On the ribosome maturation factor RimM from Haliscomenobacter, the starting binder covered a broad surface: strands and loops near the C-terminus, the short helix that ends the chain, and a patch from the N-terminal half. The binder was a three-helix minibinder of 78 residues. Every structure and binding effect described here was computed, and none was measured.

Target sequence: MDKYIAIGRVSKTHGVDGAVKLKIKERYFDDFAEAEVLFVESAGKVVPYFIEEFRGGLDPIVKFEDLDNRELAQALGGKEIFMRESDLLPVAEEVGAGVEQYERFVHYSLIDQDLGDLGKIEEVIESPGQYLGILHYKGREVTVPLNPVFIQSVDHKGKKVLVDLPEGLLDL

Starting binder: QLSFRQLDRRFRRALERRGLRFFSRRYLSRFFRPLARLLYALYLRIRRRGGRDVEEELEELLPRFVEIFENQYRRFQR

Co-folded model of the target and the binder:
């Protein structure tokens, strides 16, 4: 079996400069968002298309390198889009490093780079695609995403989690 | 009841109405996606609680998420 995974399809051309609109399967969106290249099967061959840029969510508009006019883009219409299995994000990243890893942060101090000590994490819960820390901050219950984007470092000996949270997140 | 895809689309459209379009892959994965996932998690908690109009609570949350994203976007661009 080939090492290619179907992640979506080309739906139509977009504009006159060769951009295309894709439909990406929800399961593979994070993989797609980090991808440098997609593959399209044509006449029994798998052809690479390098991503120059894209915008949007599950129906992104994508510009491929060296595909600069609508006529060339039209040839892709309706075709299935693939990624190499080796280009997919590791499964652990989508689930985290395991439930036990994030759940060990219960009673750790949550330290924000700008706001300082936010208090101790009282509970860690699993939500689809992420883990959440529950704590009380300034007398209110707040929910903080526990993931590699926001976690800067972990001090297991000192039981501290250093984070860089988006401004306004604690006011939700 | 909304799926993650539908909520992602609503959040993205709200950003587009503020002129926030054409995100890079890195920016989308680093900033947009984590906030979209949090919004969905809060939506699920609101839906589980019941009581108030779930749609009304979502409409109150959405502008706040747009503001957070916009501030983060400006910070990243600096």
């Amino acid at each position: 079996m080939d090492k290619y995974i179907a992640i979506g399809r080309v739906s139509k051309t977009h504009g006159v400069d060769g951009a295309v609109k894709l439909k990406i399967k929800e399961r593979y969106f994070d993989d797609f968002a980090e991808a440098e290249v997609l593959f399209v099967e044509s006449a029994g061959k798998v052809v690479p298309y390098f991503i120059e840029e894209f915008r949007g969510g599950l129906d992104p508009i994508v510009k491929f390198e060296d595909l600069d006019n609508r006529e060339l883009a039209q040839a892709l219409g309706g075709k299935e889009i693939f990624m190499r299995e080796s280009d997919l994000l590791p499964v652990a990243e989508e689930v985290g490093a395991g439930v036990e890893q994030y759940e060990r942060f219960v009673h750790y101090s949550l330290i924000d780079q700008d706001l300082g000590d936010l208090g101790k994490i009282e509970e860690v819960i699993e939500s689809p695609g992420q883990y959440l820390g529950i704590l009380h901050y300034k007398g209110r219950e707040v929910t903080v995403p526990l993931n590699p984007v926001f976690i800067q470092s972990v001090d297991h000996k000192g039981k501290k989690v250093l984070v860089d949270l988006p401004e306004g997140l604690l006011d939700l | 009841q909304l799926s993650f895809r539908q909520l992602d689309r609503r959040f993205r459209r709200a950003l587009e109405r503020r002129g926030l379009r054409f995100f890079s892959r890195r920016y989308l994965s680093r900033f947009f996606r984590p906030l979209a996932r949090l919004l969905y998690a809060l939506y699920l908690r609101i839906r589980r609680r019941g009581g108030r109009d779930v749609e009304e609570e979502l409409e109150e949350l959405l502008p706040r998420f747009v503001e957070i994203f916009e501030n983060q976007y400006r910070r990243f661009q600096r």

In the starting model, the binder's helix 1, the loop after it and the beginning of helix 2 lay against the N-terminal patch, including target Phe29, Phe54, Arg55 and Asp59. The rest of helix 2 crossed target Pro128, Gln130, Thr143, Pro145 and Phe150, while helix 3 met target Pro166 to Leu172. Each round edited the parent, meaning the best design up to that point.

Round 1, L28Y+R30L+I68Y+Q72F, was predicted to be very harmful. In the parent, binder Leu28 had rested on target Phe29 and Phe54, Ile68 on target Pro166, Gly168 and Leu172, and Gln72 on target Pro166. Three new aromatic rings may have crowded these sites, but the variant could not be placed reliably, so no single edit could be blamed.

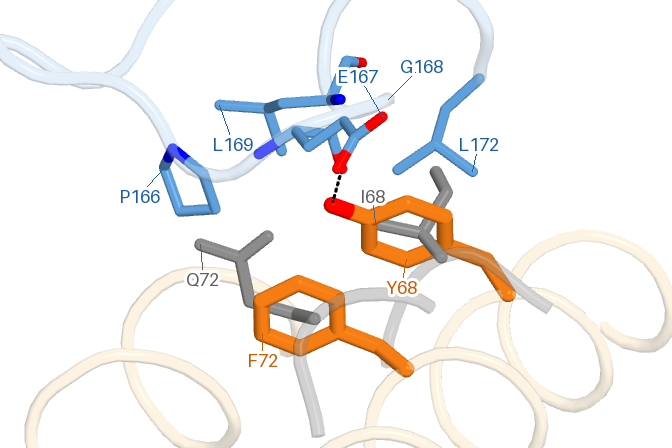
I68Y and Q72F near target Pro166, Gly168 and Leu172, with old side chains in gray, new ones in orange and target residues in blue. Only one of the repeated predictions is pictured each time, with dashes for its possible hydrogen bonds; the description keeps to bonds found in a majority of the models.

In round 2, S29T+A41E+I68F+R75H was predicted to be harmful. Binder Ile68 again became aromatic, and Ala41, which had just reached target Ser127, Gln130 and Leu132, gained both length and charge. Either change could have strained the fit, though the binder's position was too uncertain to tell.

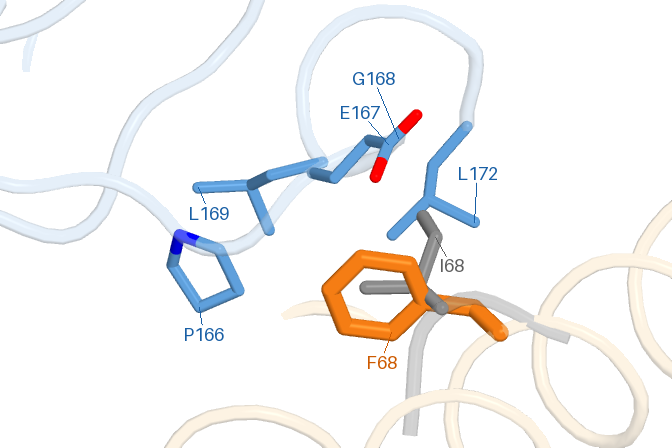
I68F beside target Pro166, Gly168, Leu169 and Leu172.

Round 3 brought S24Y+R30I+L38N+I68Y, and the prediction was severe harm. Binder Leu38 had sat against target Pro145 and Leu169, a nonpolar surface that offers little to asparagine's amide. That was a plausible cost, but three other edits came with it and no dependable complex emerged.

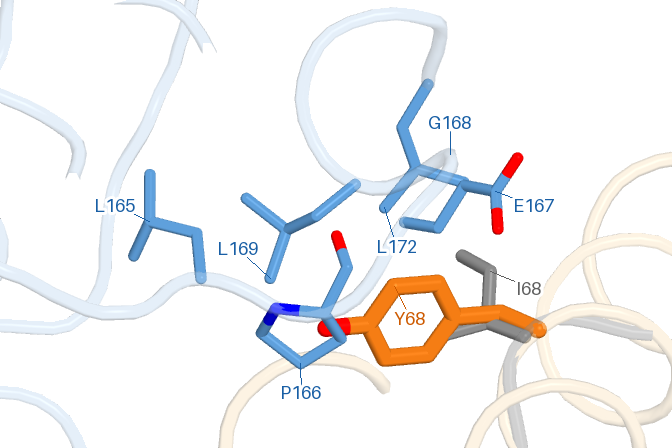
I68Y, overlaid on the parent's pose, near target Pro166, Gly168 and Leu172.

R37A, in round 4, was predicted to be helpful and became the parent. Arg37, on the binder's helix 2, had leaned on target Gly129 and made a backbone hydrogen bond to target Gln130. Alanine lay against Gln130 and made its backbone bond to target Ser127 instead. Elsewhere, binder Phe4 moved from target Glu26 to Pro128, and binder Leu38 reached target Thr143. The small side chain probably let the helix settle more snugly against this loop.

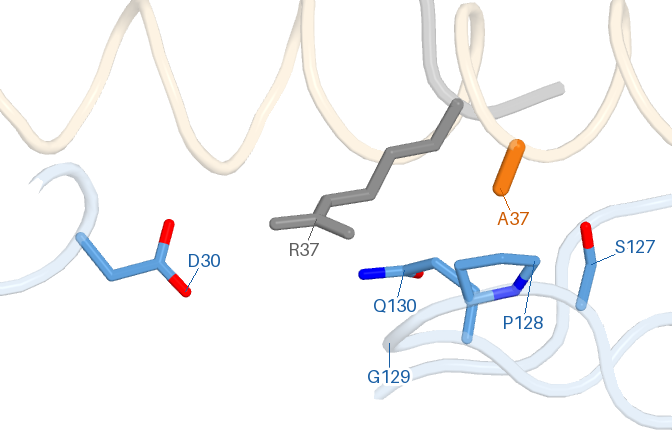
R37A beside target Ser127, Pro128, Gly129 and Gln130.

Round 5 tried R45Y, which was predicted to be strongly harmful. Binder Arg45 had hydrogen-bonded to target Thr143, and in the starting model it had also paired with target Glu141. The tyrosine variant had no trustworthy placement, suggesting that a rigid, neutral ring could not replace a flexible, positive hydrogen-bond donor.

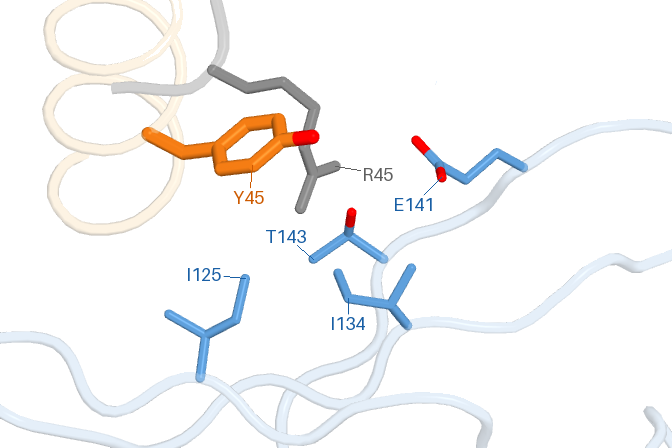
R45Y near target Ile125, Ile134, Glu141 and Thr143.

For R45E, in round 6, the predicted harm was also large. Glutamate lost the bond to target Thr143 and found no lasting partner. The binder shifted, and its Ala37 let go of target Ser127. Repulsion from target Glu141 may have contributed, but the simplest reading of both edits was that the site needed arginine's charge and hydrogen bonding.

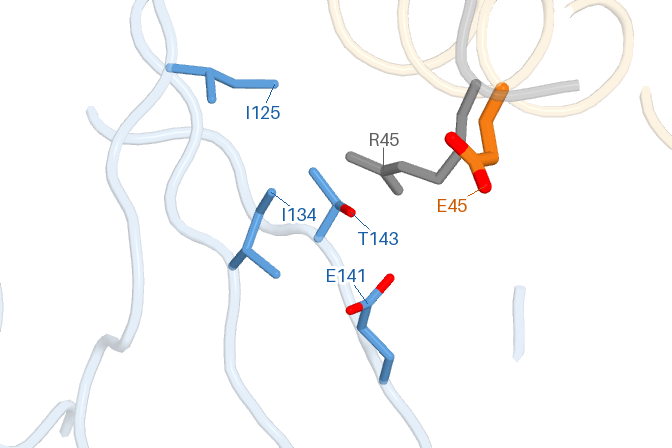
R45E near target Glu141 and Thr143.

Round 7 combined A37L+Y40F+F65L+I68W and was predicted to be very harmful. Binder Tyr40 had lain on target Pro128, and binder Phe65 on target Leu172. The set also restored bulk at binder position 37 and put the largest ring at 68. Crowding was a reasonable guess, with no reliable model of the complex to check it against.

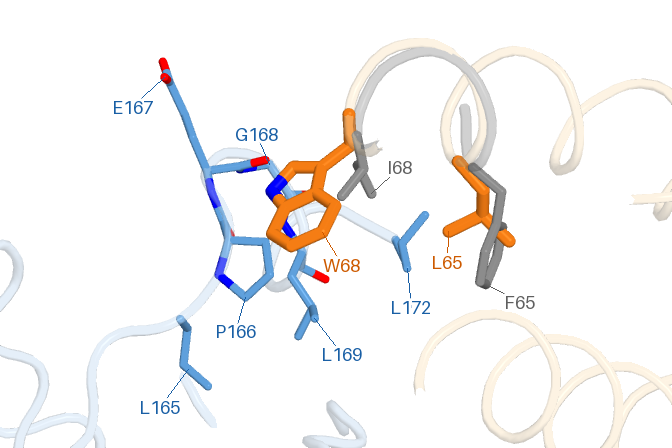
I68W and F65L, overlaid on the parent's pose, near target Pro166, Gly168 and Leu172.

Round 8's F23L was predicted to be harmful. Phe23, in the binder's loop, had only grazed target Phe54 and Arg55, and leucine still grazed Phe54. Farther away, binder Ala37 lost its backbone bond to target Ser127, while binder Pro34 gained one to target Gln130. The local contacts explained little; the ring may have helped to hold the binder's own shape.

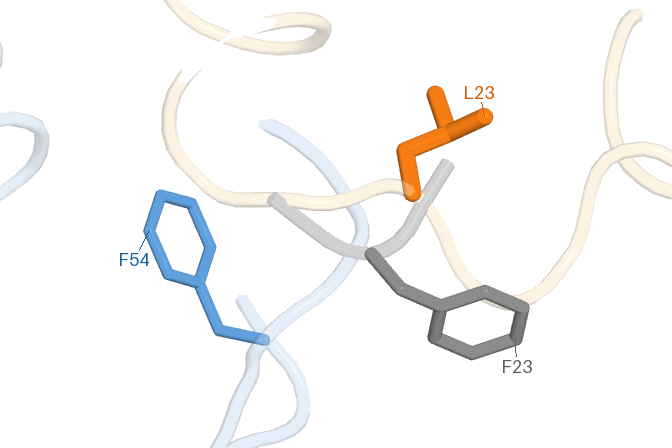
F23L near target Phe54, with the parent overlaid on the variant's pose.

In round 9, F65V was predicted to be helpful, and it was carried forward. Valine on the binder's helix 3 kept the contact that phenylalanine had made with target Leu172. Binder Leu38 now reached Leu172 too, and binder Ile68 added target Leu169. Removing the ring apparently let the neighbouring side chains close around the target's terminal leucines.

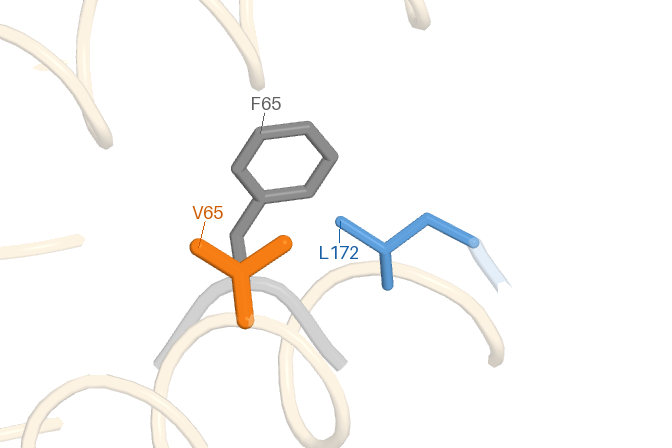
F65V beside target Leu172.

R33F followed in round 10, with a prediction of serious harm. Binder Arg33 had hydrogen-bonded to the backbone of target Glu26 and lain along target Phe29 and Asp30. Phenylalanine touched target Phe29, Ala33 and Gly57 but could not donate that bond, and binder Pro34 came off target Pro145. The new nonpolar contacts seemed a poor exchange for arginine's polar tip beside acidic residues.

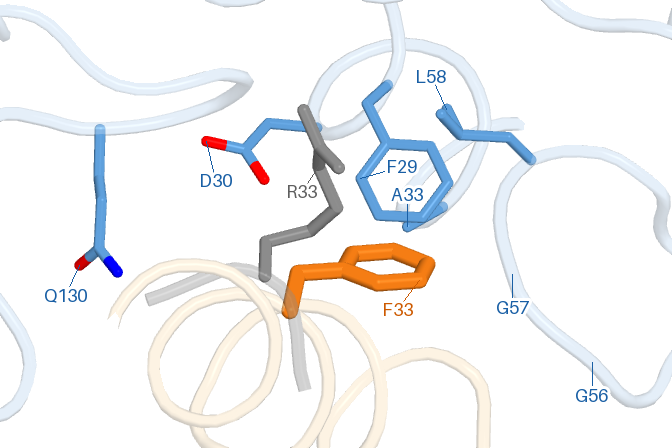
R33F near target Phe29, Asp30, Ala33 and Gly57.

Round 11, R5V+R25Y+P34Y+V65I, was predicted to be highly harmful. Binder position 5 lost its salt bridge to target Asp59, and position 25 its bond to the backbone of target Ala35. Binder Pro34 had nestled among target Gln130, Pro145, Asn147 and Phe150; tyrosine kept only Gln130 and Phe150, and binder Leu38 also left Pro145. Isoleucine at 65 still touched target Leu172. Disturbed seating of helix 2 was one possible cause among several.

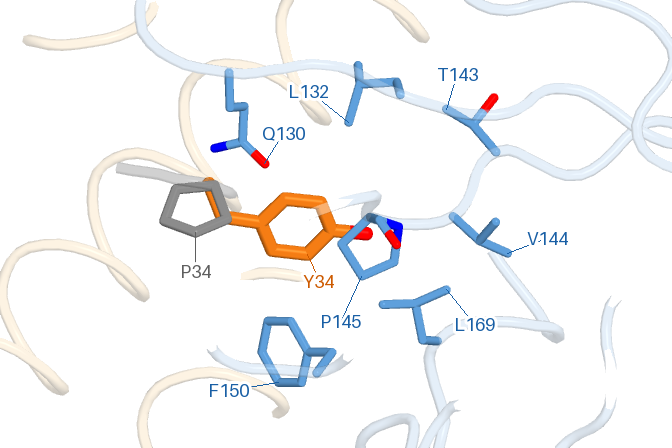
P34Y near target Gln130, Pro145 and Phe150.

Round 12 made R5D+F31I+R33H+L38H, predicted to be very harmful as well. Aspartate at binder position 5 lost the pairing with target Asp59, and isoleucine at 31 no longer reached target Val149 or Phe150. Binder His33 bonded to the backbone of target Phe54 in place of Glu26, while binder His38 brought a polar ring to a largely nonpolar site and lost target Leu172. The binder moved, and the causes could not be separated.

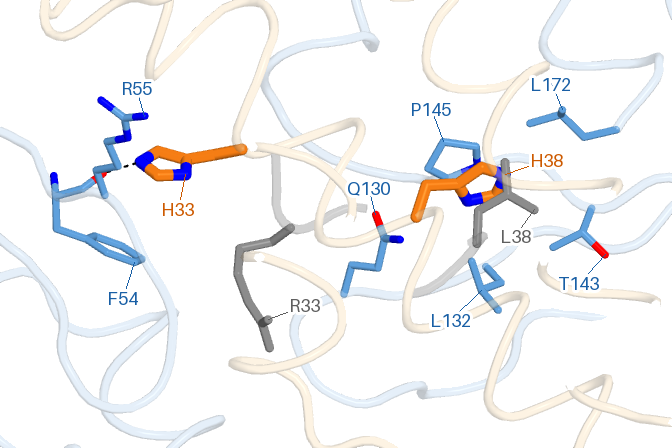
L38H and R33H with target Phe54, Thr143, Pro145 and Leu172.

For R21Q+R33Y+L42I+R45F, in round 13, the predicted harm was severe. The set removed a like-charge pairing between binder Arg21 and target Arg55, and reshaped binder Leu42, which had touched target Leu172. It also put rings at binder positions 33 and 45, where aromatic edits had each fared badly alone. Those were the likeliest causes, although the binder could not be positioned with any certainty.

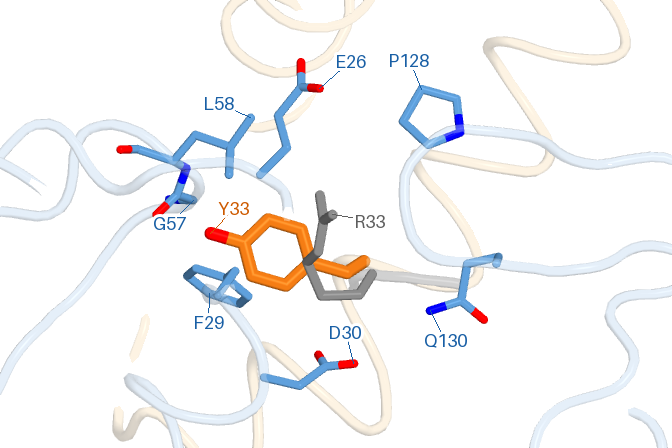
R33Y, overlaid on the parent's pose, near target Glu26, Phe29 and Asp30.

Round 14 tested L28K+F32V+L38I+I68L, which was predicted to be strongly harmful. Binder positions 28 and 32 lost target Phe54 and Gly57, respectively, and the binder shifted. Isoleucine at 38 kept target Pro145 but gave up Thr143, Leu169 and Leu172, and leucine at 68 lost target Pro166. These two swaps changed only branching, hinting that shape mattered as well as hydrophobicity, though neither was tested alone.

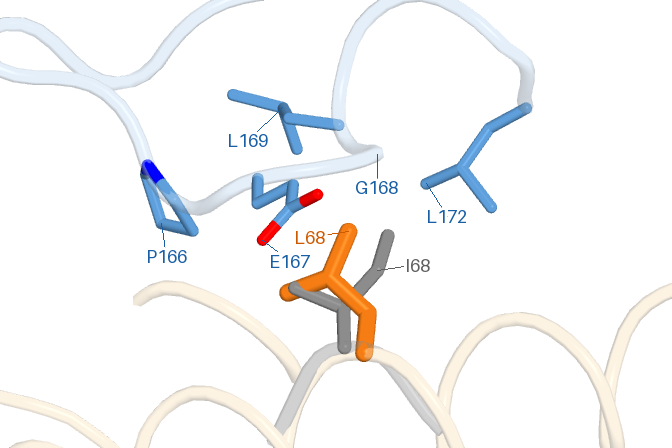
I68L near target Pro166, Gly168, Leu169 and Leu172, with the parent overlaid on the variant's pose.

In round 15, R13E+R25S+R30E+Q72E was predicted to be helpful and became the parent. Binder position 13 made no lasting contact before or after. Serine at 25 gave up target Ala35, Ile51 and Phe54, glutamate at 30 only brushed target Asn147 and Val149, and glutamate at 72 left target Pro166. As the binder shifted, its Phe31 gained Pro166, and its Arg21 moved away from target Arg55. These mostly lost contacts did not explain the gain. Lowering the binder's large positive charge may have helped, but no edit was isolated.

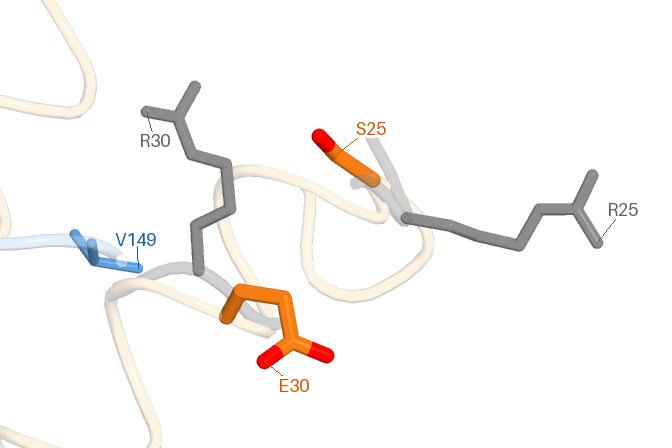
R25S and R30E with target Val149, the parent overlaid on the variant's pose.

Round 16, F31L+A37I+R45A+R64M, was predicted to be very harmful. Leucine at binder position 31 lost target Val149, Phe150 and Pro166, and isoleucine at 37 lost the backbone bond to target Ser127. Alanine at 45 reached neither target Glu141 nor Thr143. Methionine at 64 stayed on target Leu172 but dropped arginine's bond to the backbone of target Asp171. The binder shifted, plausibly because several anchors went at once.

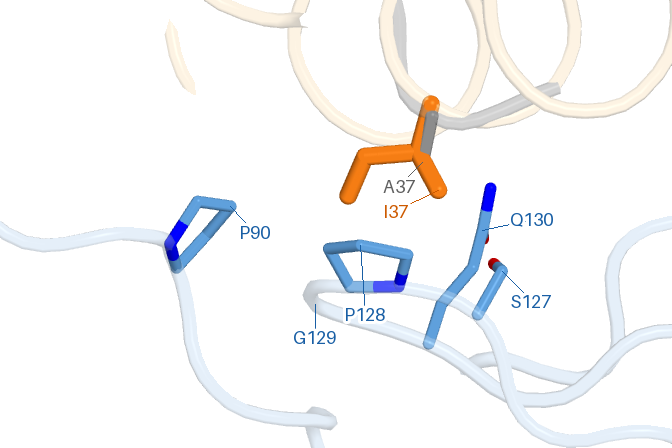
A37I near target Ser127, Gly129 and Gln130, with the parent overlaid on the variant's pose.

F69M, in round 17, was predicted to be severely harmful. Neither side chain at this position on the binder's helix 3 made a lasting contact with the target, yet the variant bound in a different arrangement in the model. Phe69 may have supported the binder's fold; the contacts themselves gave no explanation.

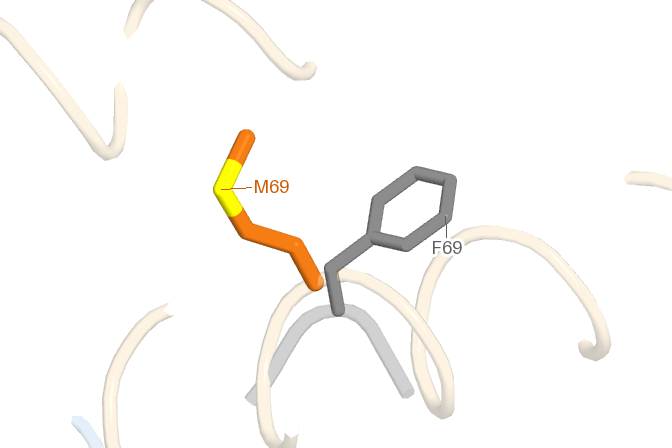
F69M on the binder, with no target residue close enough to be drawn.

The best design overall came from round 15 and carried R13E+R25S+R30E+R37A+F65V+Q72E. It was predicted to be far better than the start, with a confidently modelled interface concentrated on the target's C-terminal region.

Final binder: QLSFRQLDRRFREALERRGLRFFSSRYLSEFFRPLAALLYALYLRIRRRGGRDVEEELEELLPRVVEIFENEYRRFQR

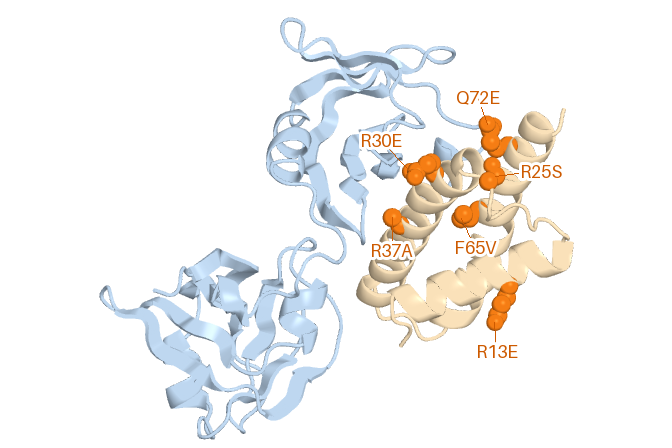
The final complex, with the target in pale blue, the binder in pale orange and side chains that differ from the start as orange spheres.

The predictions favored a close nonpolar fit around the target's C-terminus. Binder Leu38, Leu42, Leu61, Val65 and Ile68 gathered around target Leu172, with compact valine preferred to phenylalanine at 65. Binder Phe31 and Pro34 covered target Phe150 and its surroundings, and binder Phe4 and Tyr40 lay on target Pro128. Beside that loop, binder position 37 did best with a small side chain and a backbone bond to target Ser127. Binder Arg45 supplied a long, positive side chain for target Glu141 and Thr143, and binder Arg64 bonded to the backbone of target Asp171.

The single edits argued against tyrosine or glutamate at binder position 45, phenylalanine at 33, and replacing Phe23 or Phe69, even though Arg33, Phe23 and Phe69 lay outside the final interface. Rings at 68, polar or reshaped side chains at 38, smaller ones at 31 and bulky replacements for Ala37 also looked unfavorable, but that evidence came only from combined edits.